Designing a minibinder against ribosomal RNA large subunit methyltransferase H

The target is ribosomal RNA large subunit methyltransferase H: MQNIDLICIGKMNAKYFAEGVAEYQKRLAAFAAFRIIELPEEKIEEKNASDAVVKKALDKEGKAILSNVRKGAAIVAMCIEGRQISSDELAQFLADRANSGAGDVAFVIGSSHGLSDEVKKAAALRFSMGRITMPHQLARLVLTEQIYRACTINAGMKYHK

The starting binder is: GREEAERAVRRFRELRRRAERGEASAAEMEEGARNAVRVWVYLRFNEIEDEPLLKEVVETLIFLDARLQ

Predicted structure:
């Protein structure tokens, strides 16, 4: 069974979003070894959030992300400048990884400030869910649903069709 | 099912209106958000293409979550 990790900067403390994520996580167990890894968000002082301060925080978060990626796993980095891809395209990406010798995948969601350049450069795929900003915890729910949908496509289920 | 989703729509709309008027407690706003998530899950799981409702659900979640943070 393919390992699929969702690595997130920050905690999911909104019970309404957590409940939604849990619904899809339960369903994902039929298709993948799916787990969510929450990593600490670096604190940035609002008064003095220069580009350099933000970059330093993102770099530290990025190192934590990369240290939690399974060896050989393909990284999918969630970023606004990434590709907007169809559910079929995501399903194909997961299937291609599952057919390789190192089929594990790590989806990564950064803080409200985004992801480090290091994480983005390491990514096998930069994935965008749209050009609009959404709350971080809502983005987790949306991504979890998209992963579920891709898995059902690969299993040949009617969910997508 | 469908009836539960329809009740959740009515409930999150009611609680959003009260929150807009400053008349909703944190617990009521959480209930509204929970109902909005339930509607979102229902629509996506059943592949219901109701773009106006999906937009309303997302906007409601953004509104209530901002006030609950």
């Amino acid at each position: 069974m393919q390992n699929i990790d969702l690595i997130c900067i920050g905690k999911m403390n909104a019970k309404y979003f957590a409940e939604g994520v849990a619904e899809y996580q339960k369903r994902l167990a039929a298709f993948a070894a799916f787990r969510i890894i929450e990593l600490p968000e670096e604190k940035i002082e609002e008064k003095n959030a220069s580009d350099a301060v933000v970059k330093k925080a993102l770099d530290k978060e990025g190192k934590a992300i990369l240290s939690n990626v399974r060896k050989g796993a393909a990284i999918v980095a969630m970023c606004i400048e990434g590709r907007q891809i169809s559910s079929d395209e995501l399903a194909q990406f997961l299937a291609d990884r599952a057919n390789s010798g190192a089929g594990d995948v790590a989806f990564v969601i950064g803080s409200s400030h985004g992801l480090s350049d290091e994480v983005k450069k390491a990514a096998a795929l930069r994935f965008s869910m749209g050009r609009i900003t959404m709350p971080h915890q809502l983005a987790r729910l949306v991504l979890t649903e998209q992963i579920y949908r891709a898995c059902t496509i690969n299993a040949g289920m009617k969910y997508h069709k | 099912g469908r009836e539960e989703a329809e009740r959740a729509v009515r409930r999150f709309r009611e609680l959003r209106r009260r929150a807009e008027r400053g008349e909703a407690s944190a617990a009521e706003m959480e209930e509204g958000a929970r109902n909005a998530v339930r509607v979102w899950v229902y629509l996506r799981f059943n592949e219901i293409e109701d773009e106006p409702l999906l937009k309303e659900v997302v906007e409601t979640l953004i509104f209530l979550d901002a006030r609950l943070q």

Every structure and every effect on binding described here is a computer prediction, not a measurement.

Problem: Round 1 changes V to I at position 41, in the binder's second helix, where valine rests against the target's Y24. What does a slightly larger side chain do?

Solution: Computed binding goes up, and this becomes the working design. I41 still meets Y24, perhaps filling the space better. Elsewhere, the binder's E30 gains contact with the target's Y16, while its W40 leaves Y24.

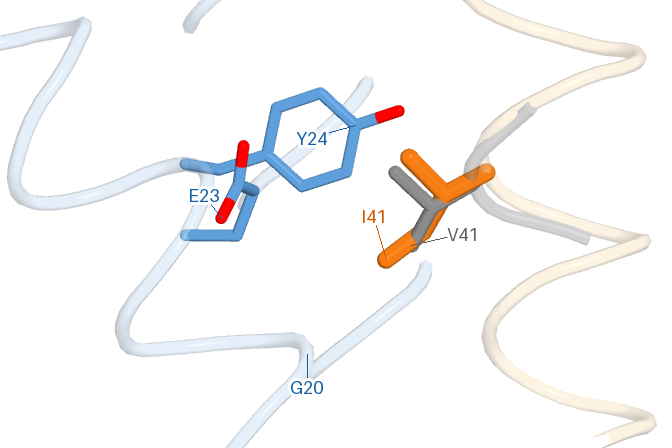
V to I at position 41 beside G20, E23 and Y24, with the old side chain gray, the new orange and target residues blue. Throughout, dashed lines are the polar contacts of just the one model drawn; the text counts only contacts that most of the models share.

Problem: Round 2 makes F to Y at position 45, E to R at 47, D to N at 65 and Q to S at 69. On the target, F45 touches R27, Y159 and H160, E47 hydrogen-bonds to the Y159 backbone, and D65 and Q69 hydrogen-bond to Y16. How does the combination fare?

Solution: It comes out behind in the prediction and is dropped. Y45 hydrogen-bonds to R27 and N65 keeps the Y16 bond, but S69 loses contact and R47 sits near the target's similarly charged R149. Lost contacts or repulsion could be responsible, though no mutation is isolated.

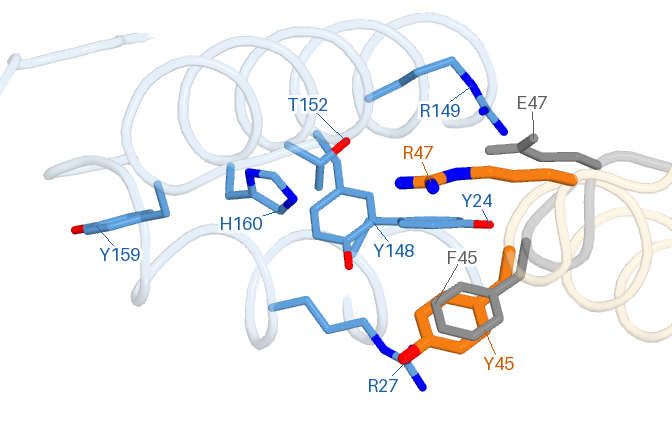
F to Y at position 45 and E to R at 47, near target R27, Y148, R149 and Y159.

Problem: Round 3 changes L to M at position 68, where the third helix leans on the target's Y16. Does a more flexible side chain matter?

Solution: The variant underperforms in silico, so leucine stays. M68 also touches Y16, leaving the contacts with no explanation to offer.

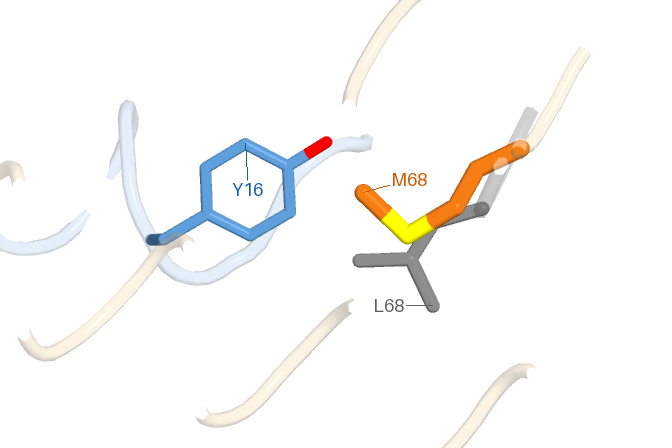
L to M at position 68, beside target Y16.

Problem: Round 4 changes I to M at position 41. Isoleucine touches only the target's Y24. What happens with an unbranched chain?

Solution: It comes out ahead in the prediction and joins the working design. M41 reaches G20 and E23 as well as Y24, and the binder's W40 regains Y24. Glycine has no side chain, so G20 probably leaves room that the longer methionine fills.

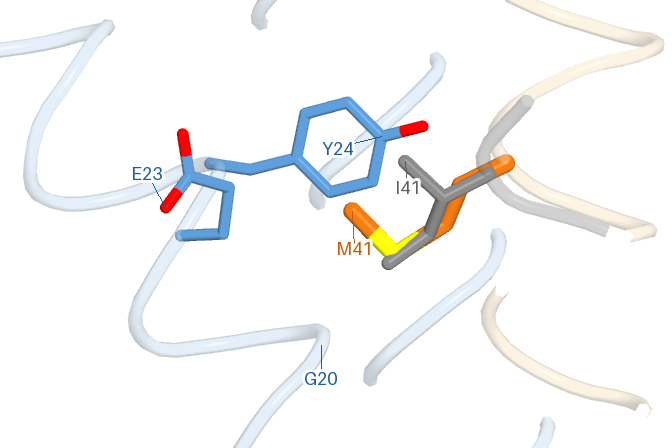
I to M at position 41, with target G20, E23 and Y24.

Problem: Round 5 makes V to Q at position 37, W to L at 40, M to W at 41 and I to F at 62. On the target, V37 touches Y16, F17 and L141; W40 meets Y24, L141, V142 and E145; M41 spans G20, E23 and Y24; and I62 contacts P135 and L138. What follows from reshaping this patch?

Solution: Computed binding goes down sharply, and the set is discarded. The binder has no reliable placement. Polarity at 37, a cavity at 40 or crowding at 41 and 62 could each spoil the fit.

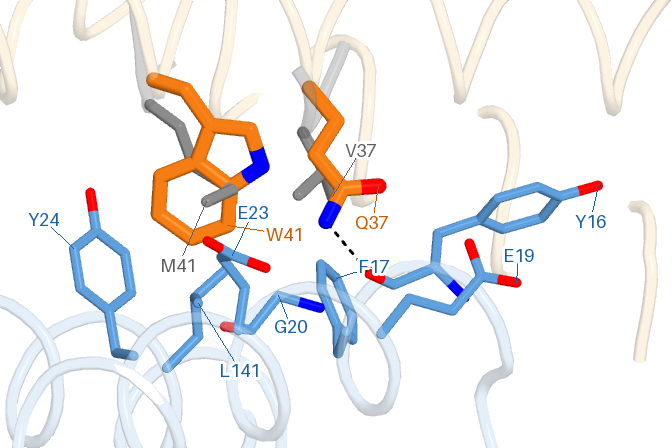
M to W at position 41 and V to Q at 37, near target F17, G20, Y24 and L141.

Problem: Round 6 makes F to N at position 12, E to R at 47, E to D at 56 and D to H at 65. F12 and E56 have no lasting target contact, E47 touches Y159, and D65 hydrogen-bonds to Y16 and lies against F17. Which way does the prediction move?

Solution: The variant outperforms in silico, and all four mutations carry forward. N12 and D56 remain off the interface. R47 hydrogen-bonds to the backbone of the target's K158 and K161. H65 keeps the Y16 bond and adds P135, while the binder's L61 gains Y16. Histidine's polar ring plausibly suits this aromatic patch, but this round cannot assign credit.

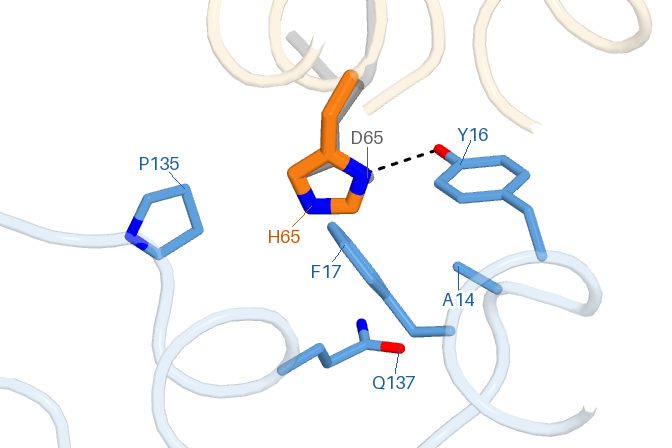
D to H at position 65, among target Y16, F17 and P135.

Problem: Round 7 changes H to S at position 65. Histidine hydrogen-bonds to the target's Y16 and touches F17 and P135. How does a small polar residue compare?

Solution: It comes out far behind in the prediction, so histidine stays. S65 touches Y16 and F17 but loses the hydrogen bond and P135, probably because it is too short.

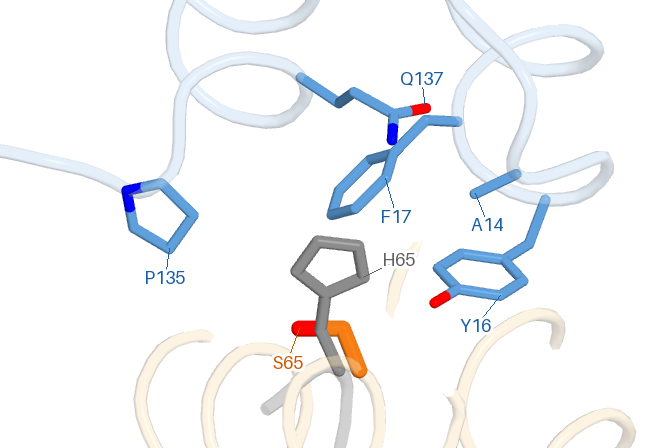
H to S at position 65, near target Y16, F17 and P135.

Problem: Round 8 changes H to Y at position 65, again replacing the ring that meets the target's Y16, F17 and P135. What about a larger ring?

Solution: Computed binding goes down, and histidine is retained. Y65 keeps those neighbors, adds A14 and hydrogen-bonds to Q137, but no longer to Y16. That particular bond seems to matter more than extra contact.

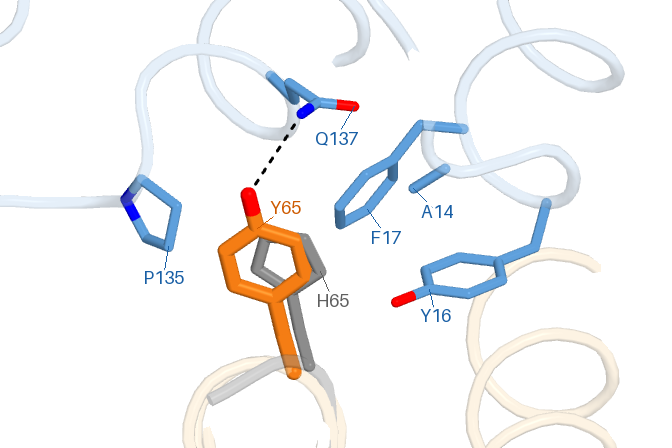
H to Y at position 65, with target A14, Y16, F17, P135 and Q137.

Problem: Round 9 makes V to F at position 37, M to I at 41, R to H at 44 and R to A at 47. V37 and M41 cover the target's patch around F17 and Y24, R44 forms a salt bridge with E145, and R47 lies along K158 to K161. What is the effect?

Solution: The variant underperforms badly in silico and is set aside, with no dependable binding arrangement. Isoleucine has already trailed methionine at 41, and crowding at 37 or losing the salt bridge may add to the damage.

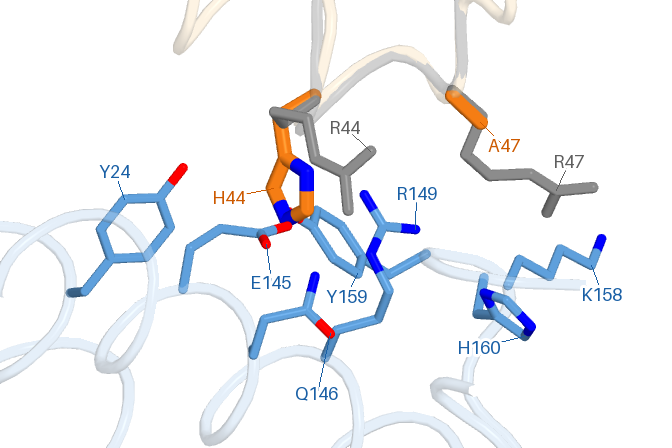
R to H at position 44 and R to A at 47, overlaid on the earlier design's pose near target E145, R149 and Y159.

Problem: Round 10 changes E to K at position 30, where glutamate in the second helix touches the target's Y16. Does reversing the charge matter?

Solution: Computed binding is about level, and glutamate stays. K30 only grazes Y16, suggesting that this contact contributes little.

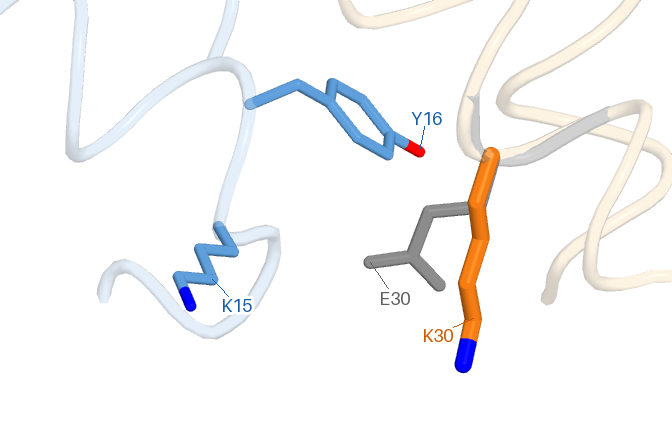
E to K at position 30, beside target K15 and Y16.

Problem: Round 11 makes E to H at position 30, V to M at 37, F to Y at 45 and R to I at 47. On the target, E30 touches Y16; V37 meets Y16, F17 and L141; F45 contacts R27, Y148 and Y159; and R47 bonds to the loop backbone. Where does this land?

Solution: It comes out far behind in the prediction and is dropped. H30 keeps Y16, but M37 trades valine's partners for G20, Y45 retains only Y159, and I47 loses contact. Weaker packing at 37 and 45 is a plausible, unisolated cause.

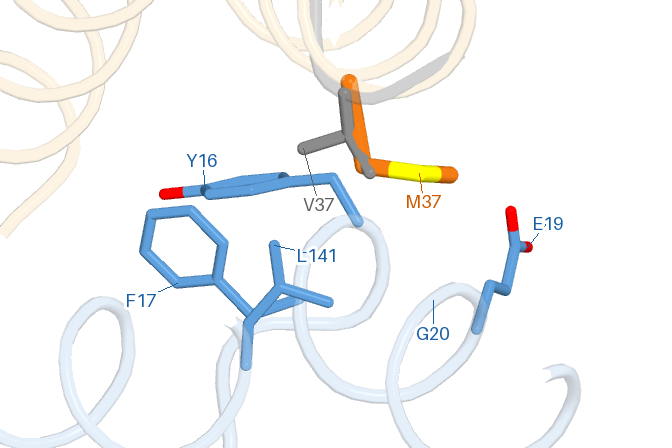
V to M at position 37, with target Y16, F17, G20 and L141.

Problem: Round 12 changes R to Q at position 47, the binder loop residue that hydrogen-bonds to the backbone of the target's K158 and K161. What does removing its charge do?

Solution: The prediction is essentially unchanged, so arginine remains. Q47 bonds to the Y159 backbone instead, which may compensate.

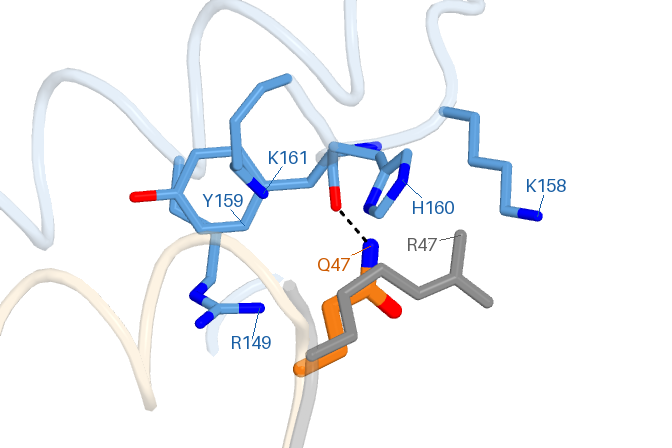
R to Q at position 47, beside target K158, Y159 and K161.

Problem: Round 13 makes A to Y at position 33, W to I at 40, R to L at 47 and H to I at 65. On the target, A33 and H65 meet Y16, W40 covers L141, V142 and E145, and R47 follows the terminal loop. How do these replacements fare?

Solution: Computed binding goes down steeply, and none is kept. No trustworthy complex emerges. Isoleucine cannot supply histidine's hydrogen bond, and added bulk at 33 or lost bulk at 40 may also hurt.

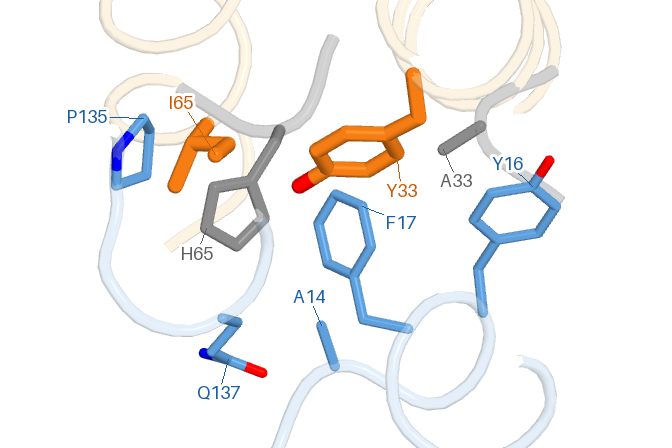
H to I at position 65 and A to Y at 33, near target Y16, F17 and P135.

Problem: Round 14 changes R to K at position 47, where arginine contacts the target from K158 to K161. Is one positive residue like another?

Solution: The two roughly tie in silico, and arginine stays. K47 touches Y159 and approaches the positive R149 without the backbone bonds, so these appear dispensable.

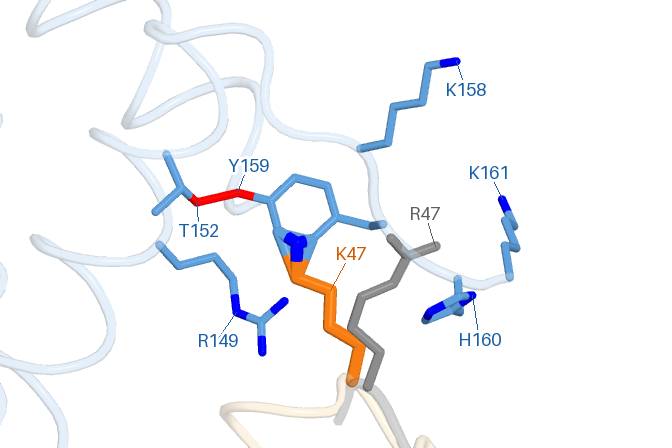
R to K at position 47, near target R149 and Y159.

Problem: Round 15 changes R to E at position 47, restoring the starting residue in place of arginine and its bonds to the target's K158 and K161. What results?

Solution: Computed binding holds about steady, leaving the working design as it is. E47 merely brushes R149. Arginine therefore probably did not drive the gain in round 6.

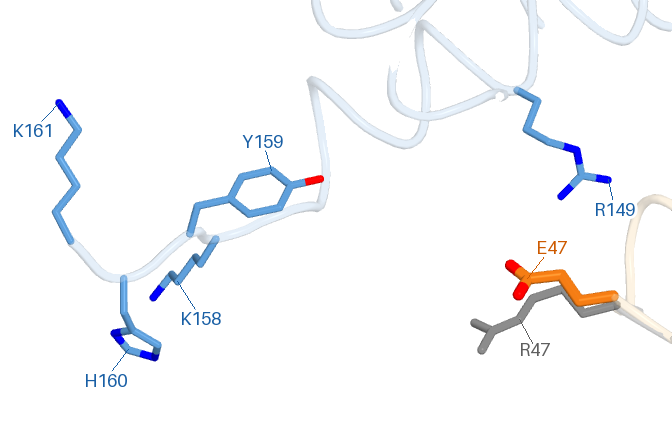
R to E at position 47, near target R149, K158 and Y159.

Problem: Round 16 changes H to L at position 65, where histidine bonds to the target's Y16 and touches F17 and P135. How does a purely hydrophobic side chain do?

Solution: It underperforms heavily in silico and is rejected. L65 keeps F17 and P135 but loses Y16, and the binder's R34 loses its salt bridge with the target's E19. As with serine and tyrosine, the missing Y16 hydrogen bond is a likely factor.

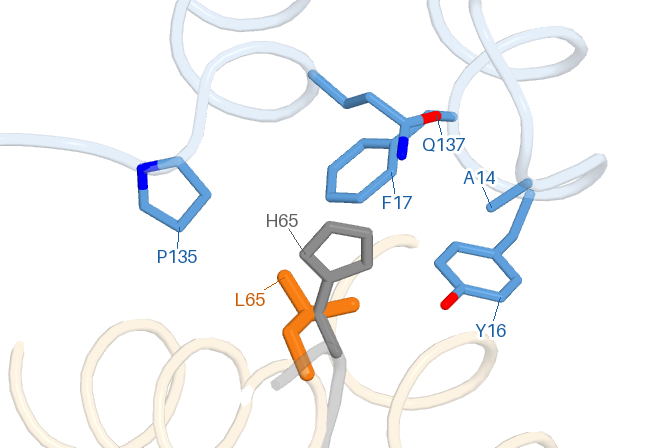
H to L at position 65, with target Y16, F17 and P135.

The best design, from round 6, comes out far ahead of the start in the prediction and carries N12, M41, R47, D56 and H65: GREEAERAVRRNRELRRRAERGEASAAEMEEGARNAVRVWMYLRFNRIEDEPLLKDVVETLIFLHARLQ

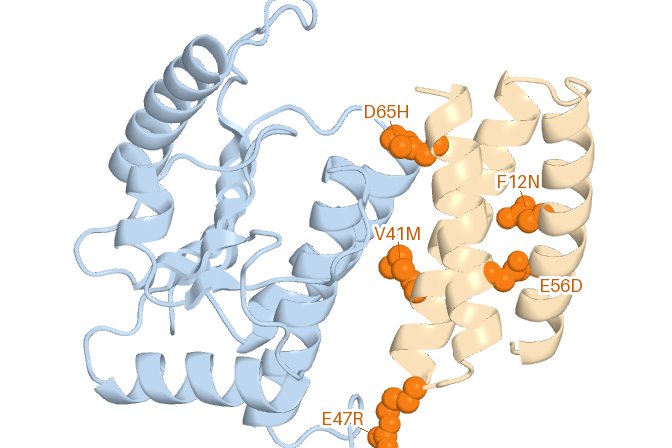
The final complex, with the target pale blue, the binder pale orange and side chains that differ from the start as orange spheres.

The predictions favor a binder that surrounds the target's Y16 and F17. Position 65 does best with histidine, which both packs and hydrogen-bonds to Y16; serine, tyrosine and leucine are to be avoided there. Position 41 prefers methionine stretching across G20, E23 and Y24, and position 68 prefers leucine to methionine.

The modelled interface also rests on small A33 and V37, hydrophobic W40, F45, L61 and I62, and salt bridges from R34 and R44 to the target's E19 and E145. None of these is tested alone, but every combination that disturbs them loses, so wholesale changes of size or polarity there look risky. Positions 30 and 47 accept either charge with little predicted effect.